The target was a PIN domain-containing protein from Archaea.

Target sequence: MAYVEGIADVSILVPVCFDNPLKQNAVNFISDVLAQRRRMIIPVTAVMGAYHIATTYLRASRPIVKRILEGLLRTRSPALYPHVTPELAIDALDCATAYSVESWDGYLVALARSLGVKVVYSLDEELSKIKEMVAINPFPKDKVREYHDFIEHSK

Starting minibinder sequence: MSEKLMKEIEKVTTQVADKVIKSAKSDEEAERNLGIVYAFLVNVYGGTKEVAKSVLDLMLDQVKKNQ

This is the structural model for those sequences.
Amino acid sequence: MAYVEGIADVSILVPVCFDNPLKQNAVNFISDVLAQRRRMIIPVTAVMGAYHIATTYLRASRPIVKRILEGLLRTRSPALYPHVTPELAIDALDCATAYSVESWDGYLVALARSLGVKVVYSLDEELSKIKEMVAINPFPKDKVREYHDFIEHSK
Amino acid sequence: MSEKLMKEIEKVTTQVADKVIKSAKSDEEAERNLGIVYAFLVNVYGGTKEVAKSVLDLMLDQVKKNQ
Repeated sequence: MAYVEGIADVSILVPVCFDNPLKQNAVNFISDVLAQRRRMIIPVTAVMGAYHIATTYLRASRPIVKRILEGLLRTRSPALYPHVTPELAIDALDCATAYSVESWDGYLVALARSLGVKVVYSLDEELSKIKEMVAINPFPKDKVREYHDFIEHSK
Repeated sequence: MSEKLMKEIEKVTTQVADKVIKSAKSDEEAERNLGIVYAFLVNVYGGTKEVAKSVLDLMLDQVKKNQ
């Protein structure tokens, strides 16, 4: 694997899936990644997680979210990382247990270790518990606050 | 298609295409990367024939502007 500047967390993908204050920022960011203007990894597990979060917790339209995430996967961009081996999954569960985070956060840690990457792009403040990674919010702070208020108000 | 949606498609597609073209090391790389983002943008904005035509026309216009 050539140079990789970071890994995209599920929270960076979710705003692409529905109408919200961060949508344009997220679409621009993900486009840069898919086109290799930023050398990042988008785990396919994060794409599946984005479907779950958007449709289950944010009540976005299932057909619309499917269309968008299918479009992402059909680009076949080199940024898309497809692997979940049993060894990587065991490491993911170890990380999730050690840091008291969800399994997909544990996968993010395990993947970062396996690729020698320290940076994760995320909106999730819980990732700050994980000392071995640097969590970066790639969006303007005011837009992220607006987004969080939007999704809280929409529940 | 609403006017608000068309303005968003135009703004995002133009910005993305400009960046892809300017950062590419060859015309071949630019074409490949524009194709990659085309499918993504079309599906983000509706996946309809009208959206597909709008995104394509905007991308081609950006190619002309950079020639």

Nothing here rests on a binding experiment; every structure and outcome was computed.

The first design carried Glu8Gln, in helix 1 of the binder, and was predicted to bind far more weakly than the starting sequence. Glu8 had rested against the target's Gln24, whereas the variant could not be placed reliably on the target. Glutamine keeps roughly the shape of glutamate without its negative charge, but the original contact did not explain so large an effect.

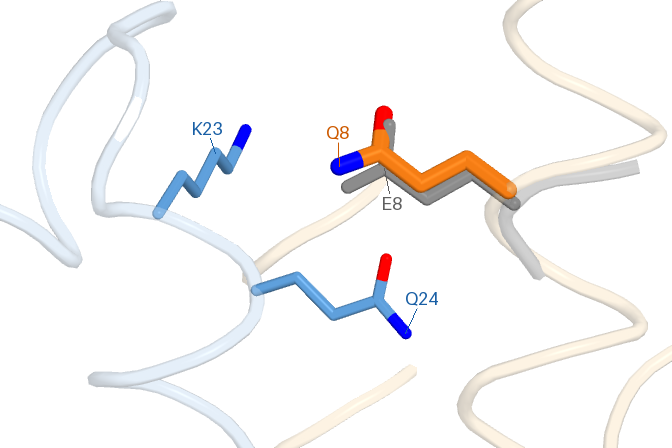
Glu8Gln, with the old side chain in gray, the new one in orange, and target residues Lys23 and Gln24 in blue. These views use one predicted model apiece and draw its polar contacts as dashes; the description keeps to bonds found in a majority of the models.

With Ser54Met, in helix 3, predicted binding was improved. Neither serine nor methionine kept a contact with the target, although elsewhere the binder's Lys19 gained a hydrogen bond to the target's Asn28. Methionine favors helices more than serine does and may have steadied the binder's fold, an indirect effect that could only be inferred. This design became the running best.

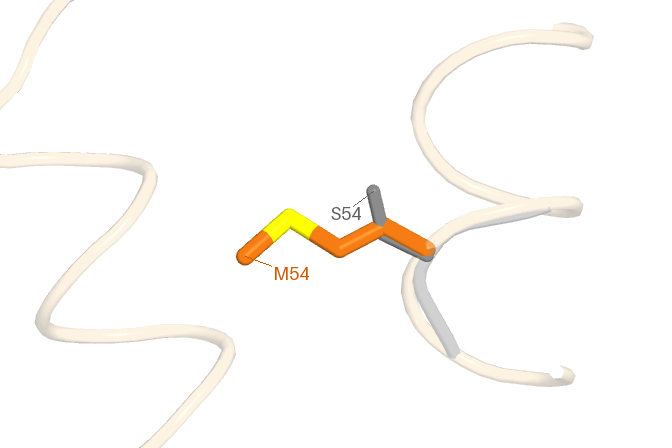
Ser54Met, with no target residue close enough to be drawn.

Phe40Val, in helix 2, was predicted to be strongly deleterious. The binder's phenylalanine had sat in a hydrophobic patch formed by the target's Val16, Val27, Ile30, Leu34 and Leu72, and with valine no dependable model of the complex emerged. Valine is also nonpolar, but it was probably too small to cover the surface that the ring had buried.

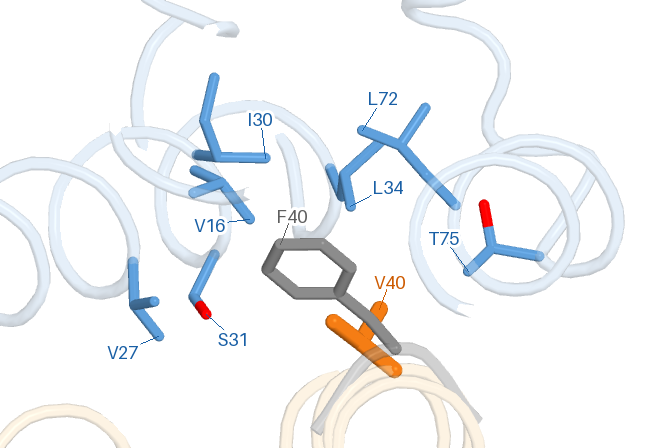
Phe40Val among target residues Val16, Val27, Ile30, Ser31, Leu34, Leu72 and Thr75.

Phe40Ile, at the same position, sent computed binding down sharply. The ring's hydrophobic contacts again gave way to an uncertain placement of the binder. Isoleucine is larger than valine, but both branch at the beta carbon and lack the reach and flat face of phenylalanine. Together the two designs suggested that hydrophobicity alone was not enough for this patch.

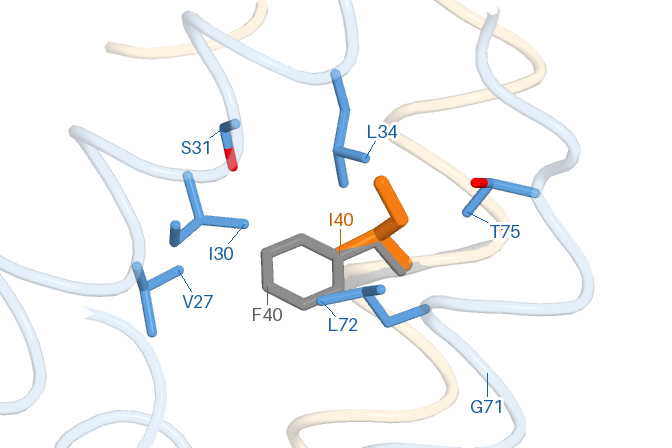
Phe40Ile laid onto the earlier design's pose, with target residues Val27, Ile30, Ser31, Leu34, Gly71, Leu72 and Thr75.

Val37Thr, in helix 2, left predicted binding essentially unchanged. Valine had only grazed the target's Ser31 and Ala35, while threonine settled against Ser31. The two side chains have nearly the same shape, and a hydroxyl in place of a methyl was plausibly easy to accommodate beside a serine. The running best kept Val37.

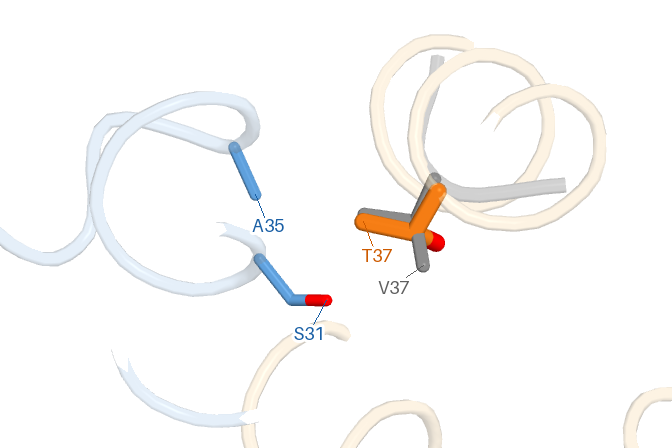
Val37Thr beside target residues Ser31 and Ala35.

Glu8Asn was predicted to be neutral. Asparagine lay against the target's Gln24, as glutamate had, and added a hydrogen bond to it without any net gain. A negative charge therefore did not seem essential here, at least with Met54 present. The contacts did not explain why asparagine fared so differently from glutamine, which had been tried in the starting sequence. Glu8 was retained.

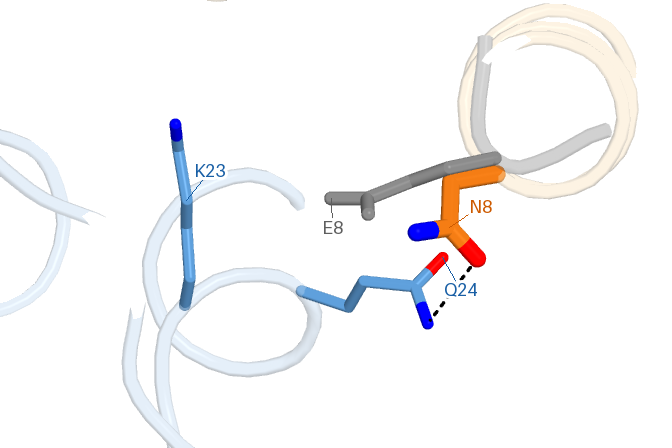
Glu8Asn beside target residues Lys23 and Gln24.

The design with Ala52Glu, in helix 3, was predicted to bind more tightly than the running best. Position 52 had no lasting contact with the target before or after the mutation, so the interface offered no direct explanation. An effect on the binder's own helices or its overall charge was possible. Glu52 was carried forward alongside Met54.

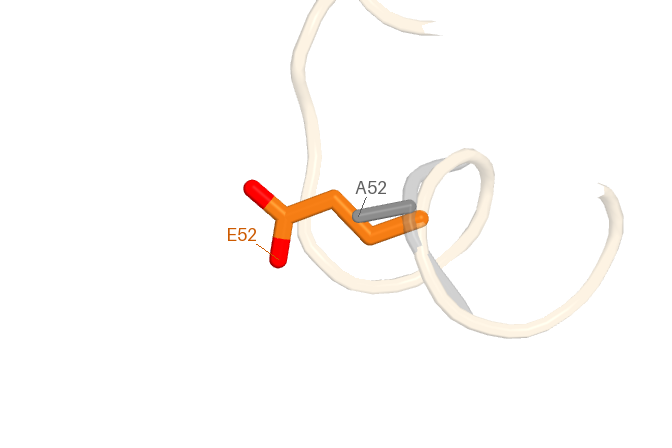
Ala52Glu, with no target residue near enough to appear.

Ser26Gly, in the loop between the binder's first two helices, made no appreciable difference to computed binding. Neither residue engaged the target consistently. Glycine gives the backbone more freedom, which loops often tolerate better than helices do. The mutation was not kept.

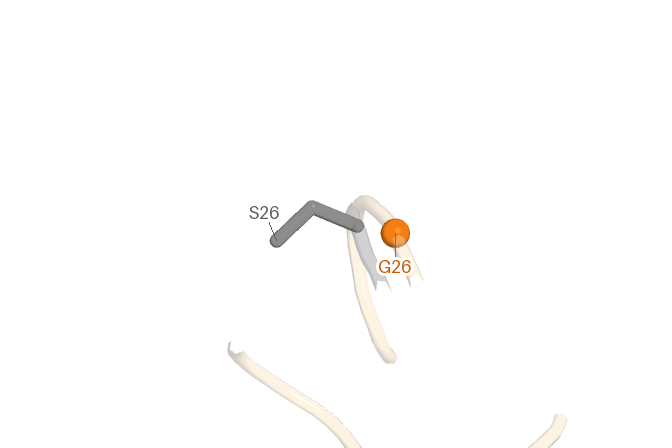
Ser26Gly, with no target residue within drawing distance.

For Thr14Ser, in helix 1, predicted binding was about the same. The mutation removed a methyl group and preserved the hydroxyl, at a position where neither side chain stayed in touch with the target. There was probably little for the interface to lose or gain, and Thr14 remained.

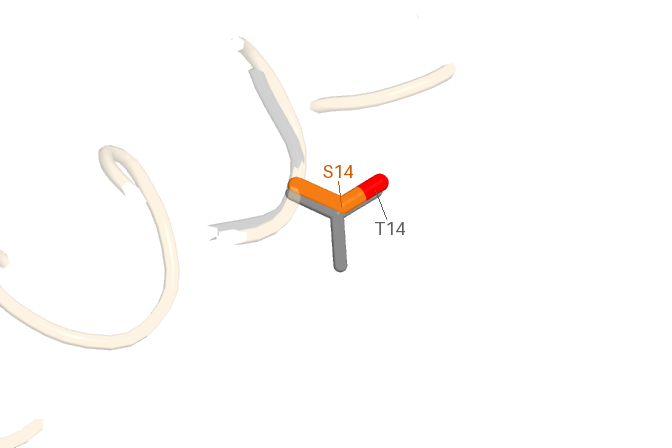
Thr14Ser, shown with no target residue nearby.

Glu8Arg reduced predicted binding. In place of glutamate's contact with the target's Gln24, arginine formed a salt bridge with Asp19, in a target loop. Meanwhile, the binder's Gln15 and Lys19 both lost their hydrogen bonds to the target's Asn28. Those losses may have contributed in this design, and the new charge pair was evidently not enough to compensate.

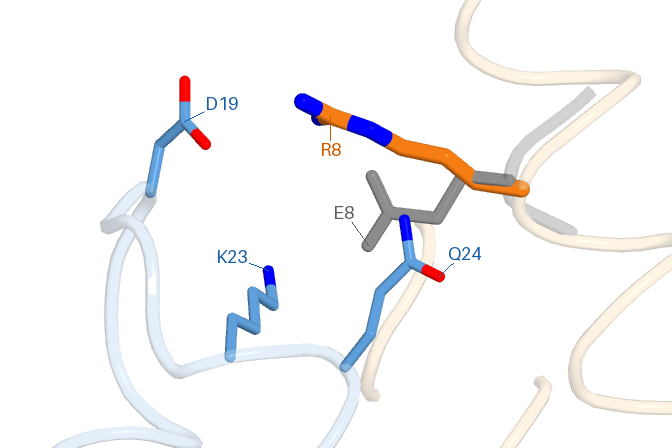
Glu8Arg with target residues Asp19, Lys23 and Gln24.

Asn33Gly, in helix 2, was predicted to be neutral. Asparagine had leaned on the target's Ala35 and formed a hydrogen bond with its backbone, whereas glycine only brushed that residue. The bond apparently contributed little, as can happen when water is an equally good partner for the groups involved. The running best kept Asn33.

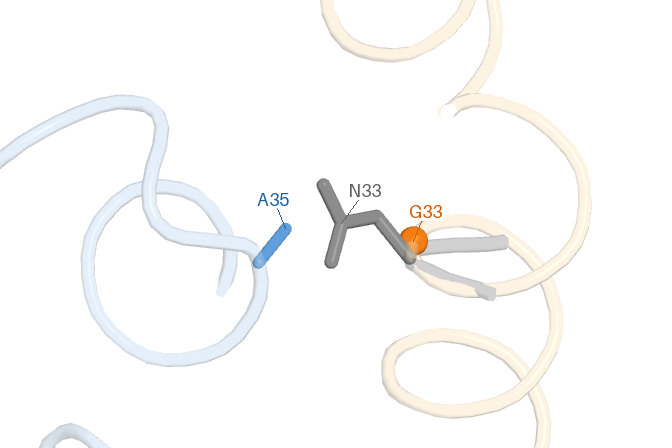
Asn33Gly next to target residue Ala35.

With Lys19Phe, in helix 1, computed binding went down steeply. Lysine had made a salt bridge with the target's Asp32 and a hydrogen bond to its Asn28, while lying against its Arg37 despite their like charges. The phenylalanine variant had no trustworthy bound arrangement. An aromatic ring can replace neither polar interaction, and that loss probably outweighed any relief from repulsion by Arg37.

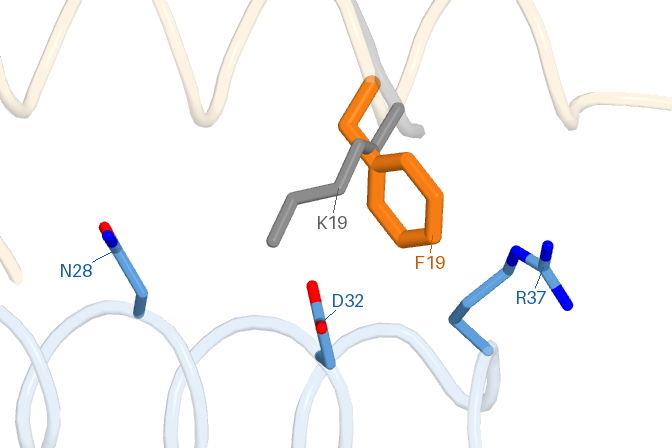
Lys19Phe with target residues Asn28, Asp32 and Arg37.

The Glu8Pro design was predicted to bind more weakly. Proline preserved the contact with the target's Gln24, and the binder's Tyr45 even gained a hydrogen bond to that residue, so the contacts did not account for the decline. Proline lacks the backbone amide hydrogen used in helical bonding and may have strained helix 1.

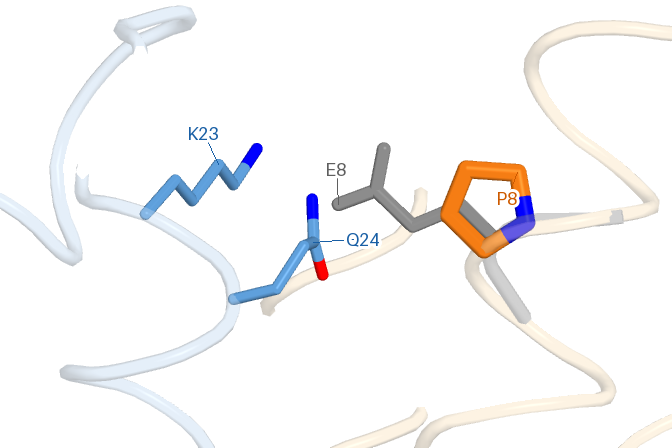
Glu8Pro beside target residues Lys23 and Gln24.

Glu8Lys was predicted to be deleterious. Like arginine, lysine exchanged the contact with the target's Gln24 for a salt bridge to its Asp19, but this time the hydrogen bonds to the target's Asn28 survived. Their loss therefore could not be the shared reason for both results. A positive charge may have been unwelcome near the target's Lys23, though that would not explain glutamine or proline, and no single property accounted for all the variants at position 8.

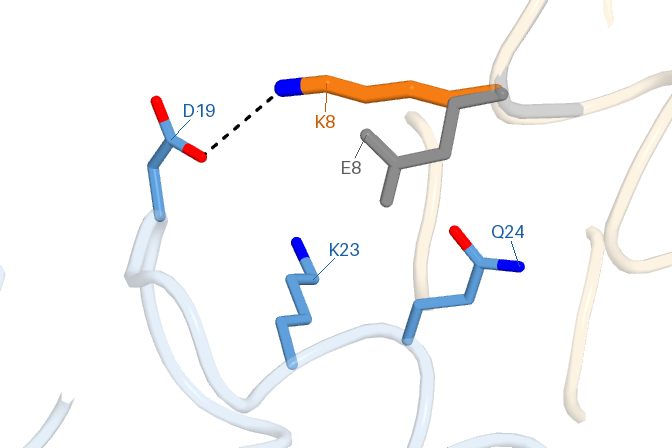
Glu8Lys with target residues Asp19, Lys23 and Gln24.

Val37Thr was tried again, now with Glu52 present, and predicted binding was unchanged. Valine and threonine both sat against the target's Ser31. The binder's Val16 lost its contact with the target's Asn28, at no evident cost. Position 37 thus accepted either of these similarly shaped residues in both backgrounds, and valine stayed.

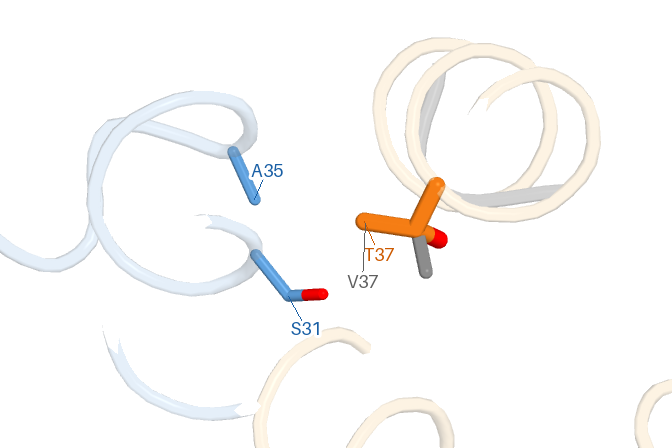
Val37Thr with target residues Ser31 and Ala35.

With Ala39Ile, in helix 2, computed binding went up. Alanine had scarcely reached the target's Thr75, while isoleucine fitted against both Thr75 and Arg74. Although these target residues are polar, threonine's methyl group and arginine's aliphatic stem offer nonpolar surface, which the larger side chain probably covered. Ile39 joined Glu52 and Met54 in the running best.

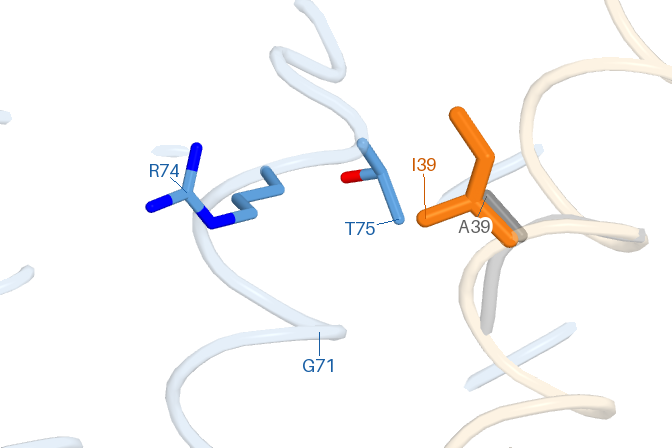
Ala39Ile facing target residues Gly71, Arg74 and Thr75.

Val20Lys, in helix 1, greatly reduced predicted binding. Valine had made only glancing contact with the target's Ala35 and Arg37. Lysine pressed against Ala35 and formed a salt bridge with the target's Asp32, and the binder's Phe40 gained a contact with the target's Ser31. However, the binder's Gln15 and Lys19 lost their hydrogen bonds to the target's Asn28, and Lys19 no longer rested on Arg37. The added lysine may have competed with its neighbor for Asp32 and disturbed the surrounding polar network.

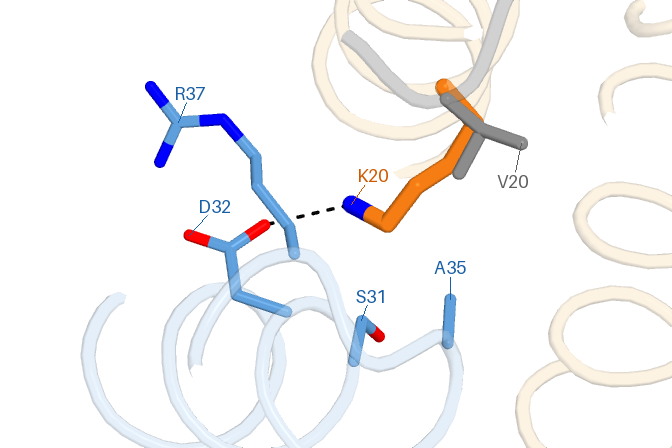
Val20Lys with target residues Ser31, Asp32, Ala35 and Arg37.

The design carrying Lys19Val was predicted to bind much more weakly. Valine still touched the target's Arg37 but had neither the salt bridge to its Asp32 nor the hydrogen bond to its Asn28. The binder's Val37 also came away from the target's Ser31. With both a large and a small nonpolar replacement faring badly, position 19 appeared to depend on lysine's long reach and charged tip.

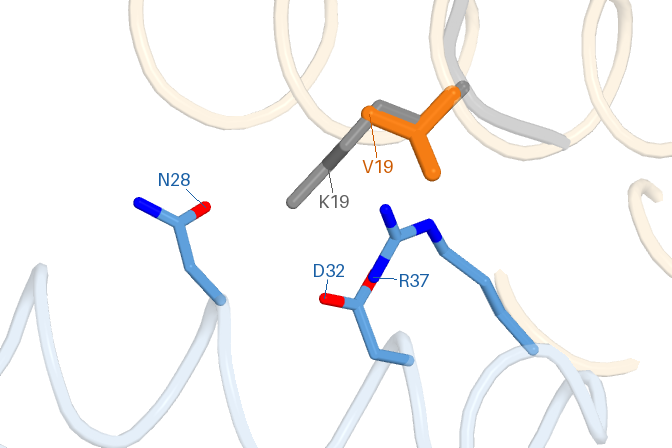
Lys19Val with target residues Asn28, Asp32 and Arg37.

The best design overall combined Ala39Ile, Ala52Glu and Ser54Met. It was predicted to bind far more tightly than the starting minibinder, and its interface was modelled with confidence.

Final sequence: MSEKLMKEIEKVTTQVADKVIKSAKSDEEAERNLGIVYIFLVNVYGGTKEVEKMVLDLMLDQVKKNQ

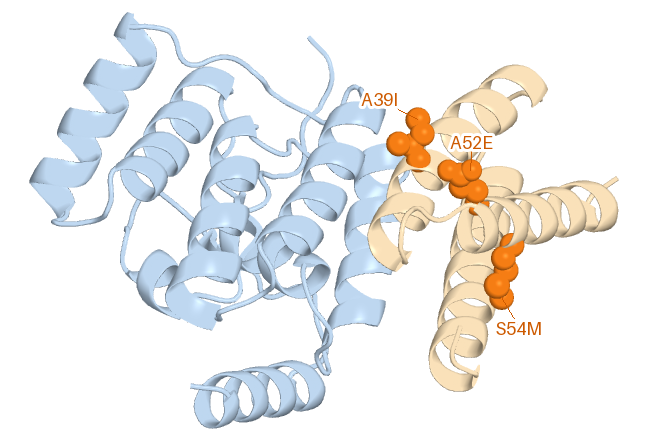
The whole final complex, with the target in pale blue, the binder in pale orange, and the side chains that differ from the start as orange spheres.

Against this target, the predictions favored a hydrophobic anchor on binder helix 2 together with a polar network on helix 1. The anchor was Phe40, whose large aromatic side chain met the target's Val16, Val27, Ile30, Leu34 and Leu72. Next to it, isoleucine was preferred to alanine at position 39, where it reached the target's Arg74 and Thr75. The polar network called for lysine at binder position 19, paired with the target's Asp32 and sharing the target's Asn28 with the binder's Gln15. Binder residues Val12, Val16, Ser23, Ile36 and Asn43 also lined the interface but, like Gln15, were never varied.

At binder position 8, the predictions favored glutamate or asparagine against the target's Gln24. Position 37 tolerated valine or threonine, and position 33 asparagine or glycine. Away from the interface, Glu52 and Met54 each improved predicted binding for reasons that remained uncertain. The choices to avoid were smaller branched residues at 40, nonpolar residues at 19, lysine at 20, and glutamine, proline, arginine or lysine at 8. New salt bridges from positions 8 and 20 all came with weaker computed binding, so the predictions favored preserving the existing polar network over adding charge pairs around it.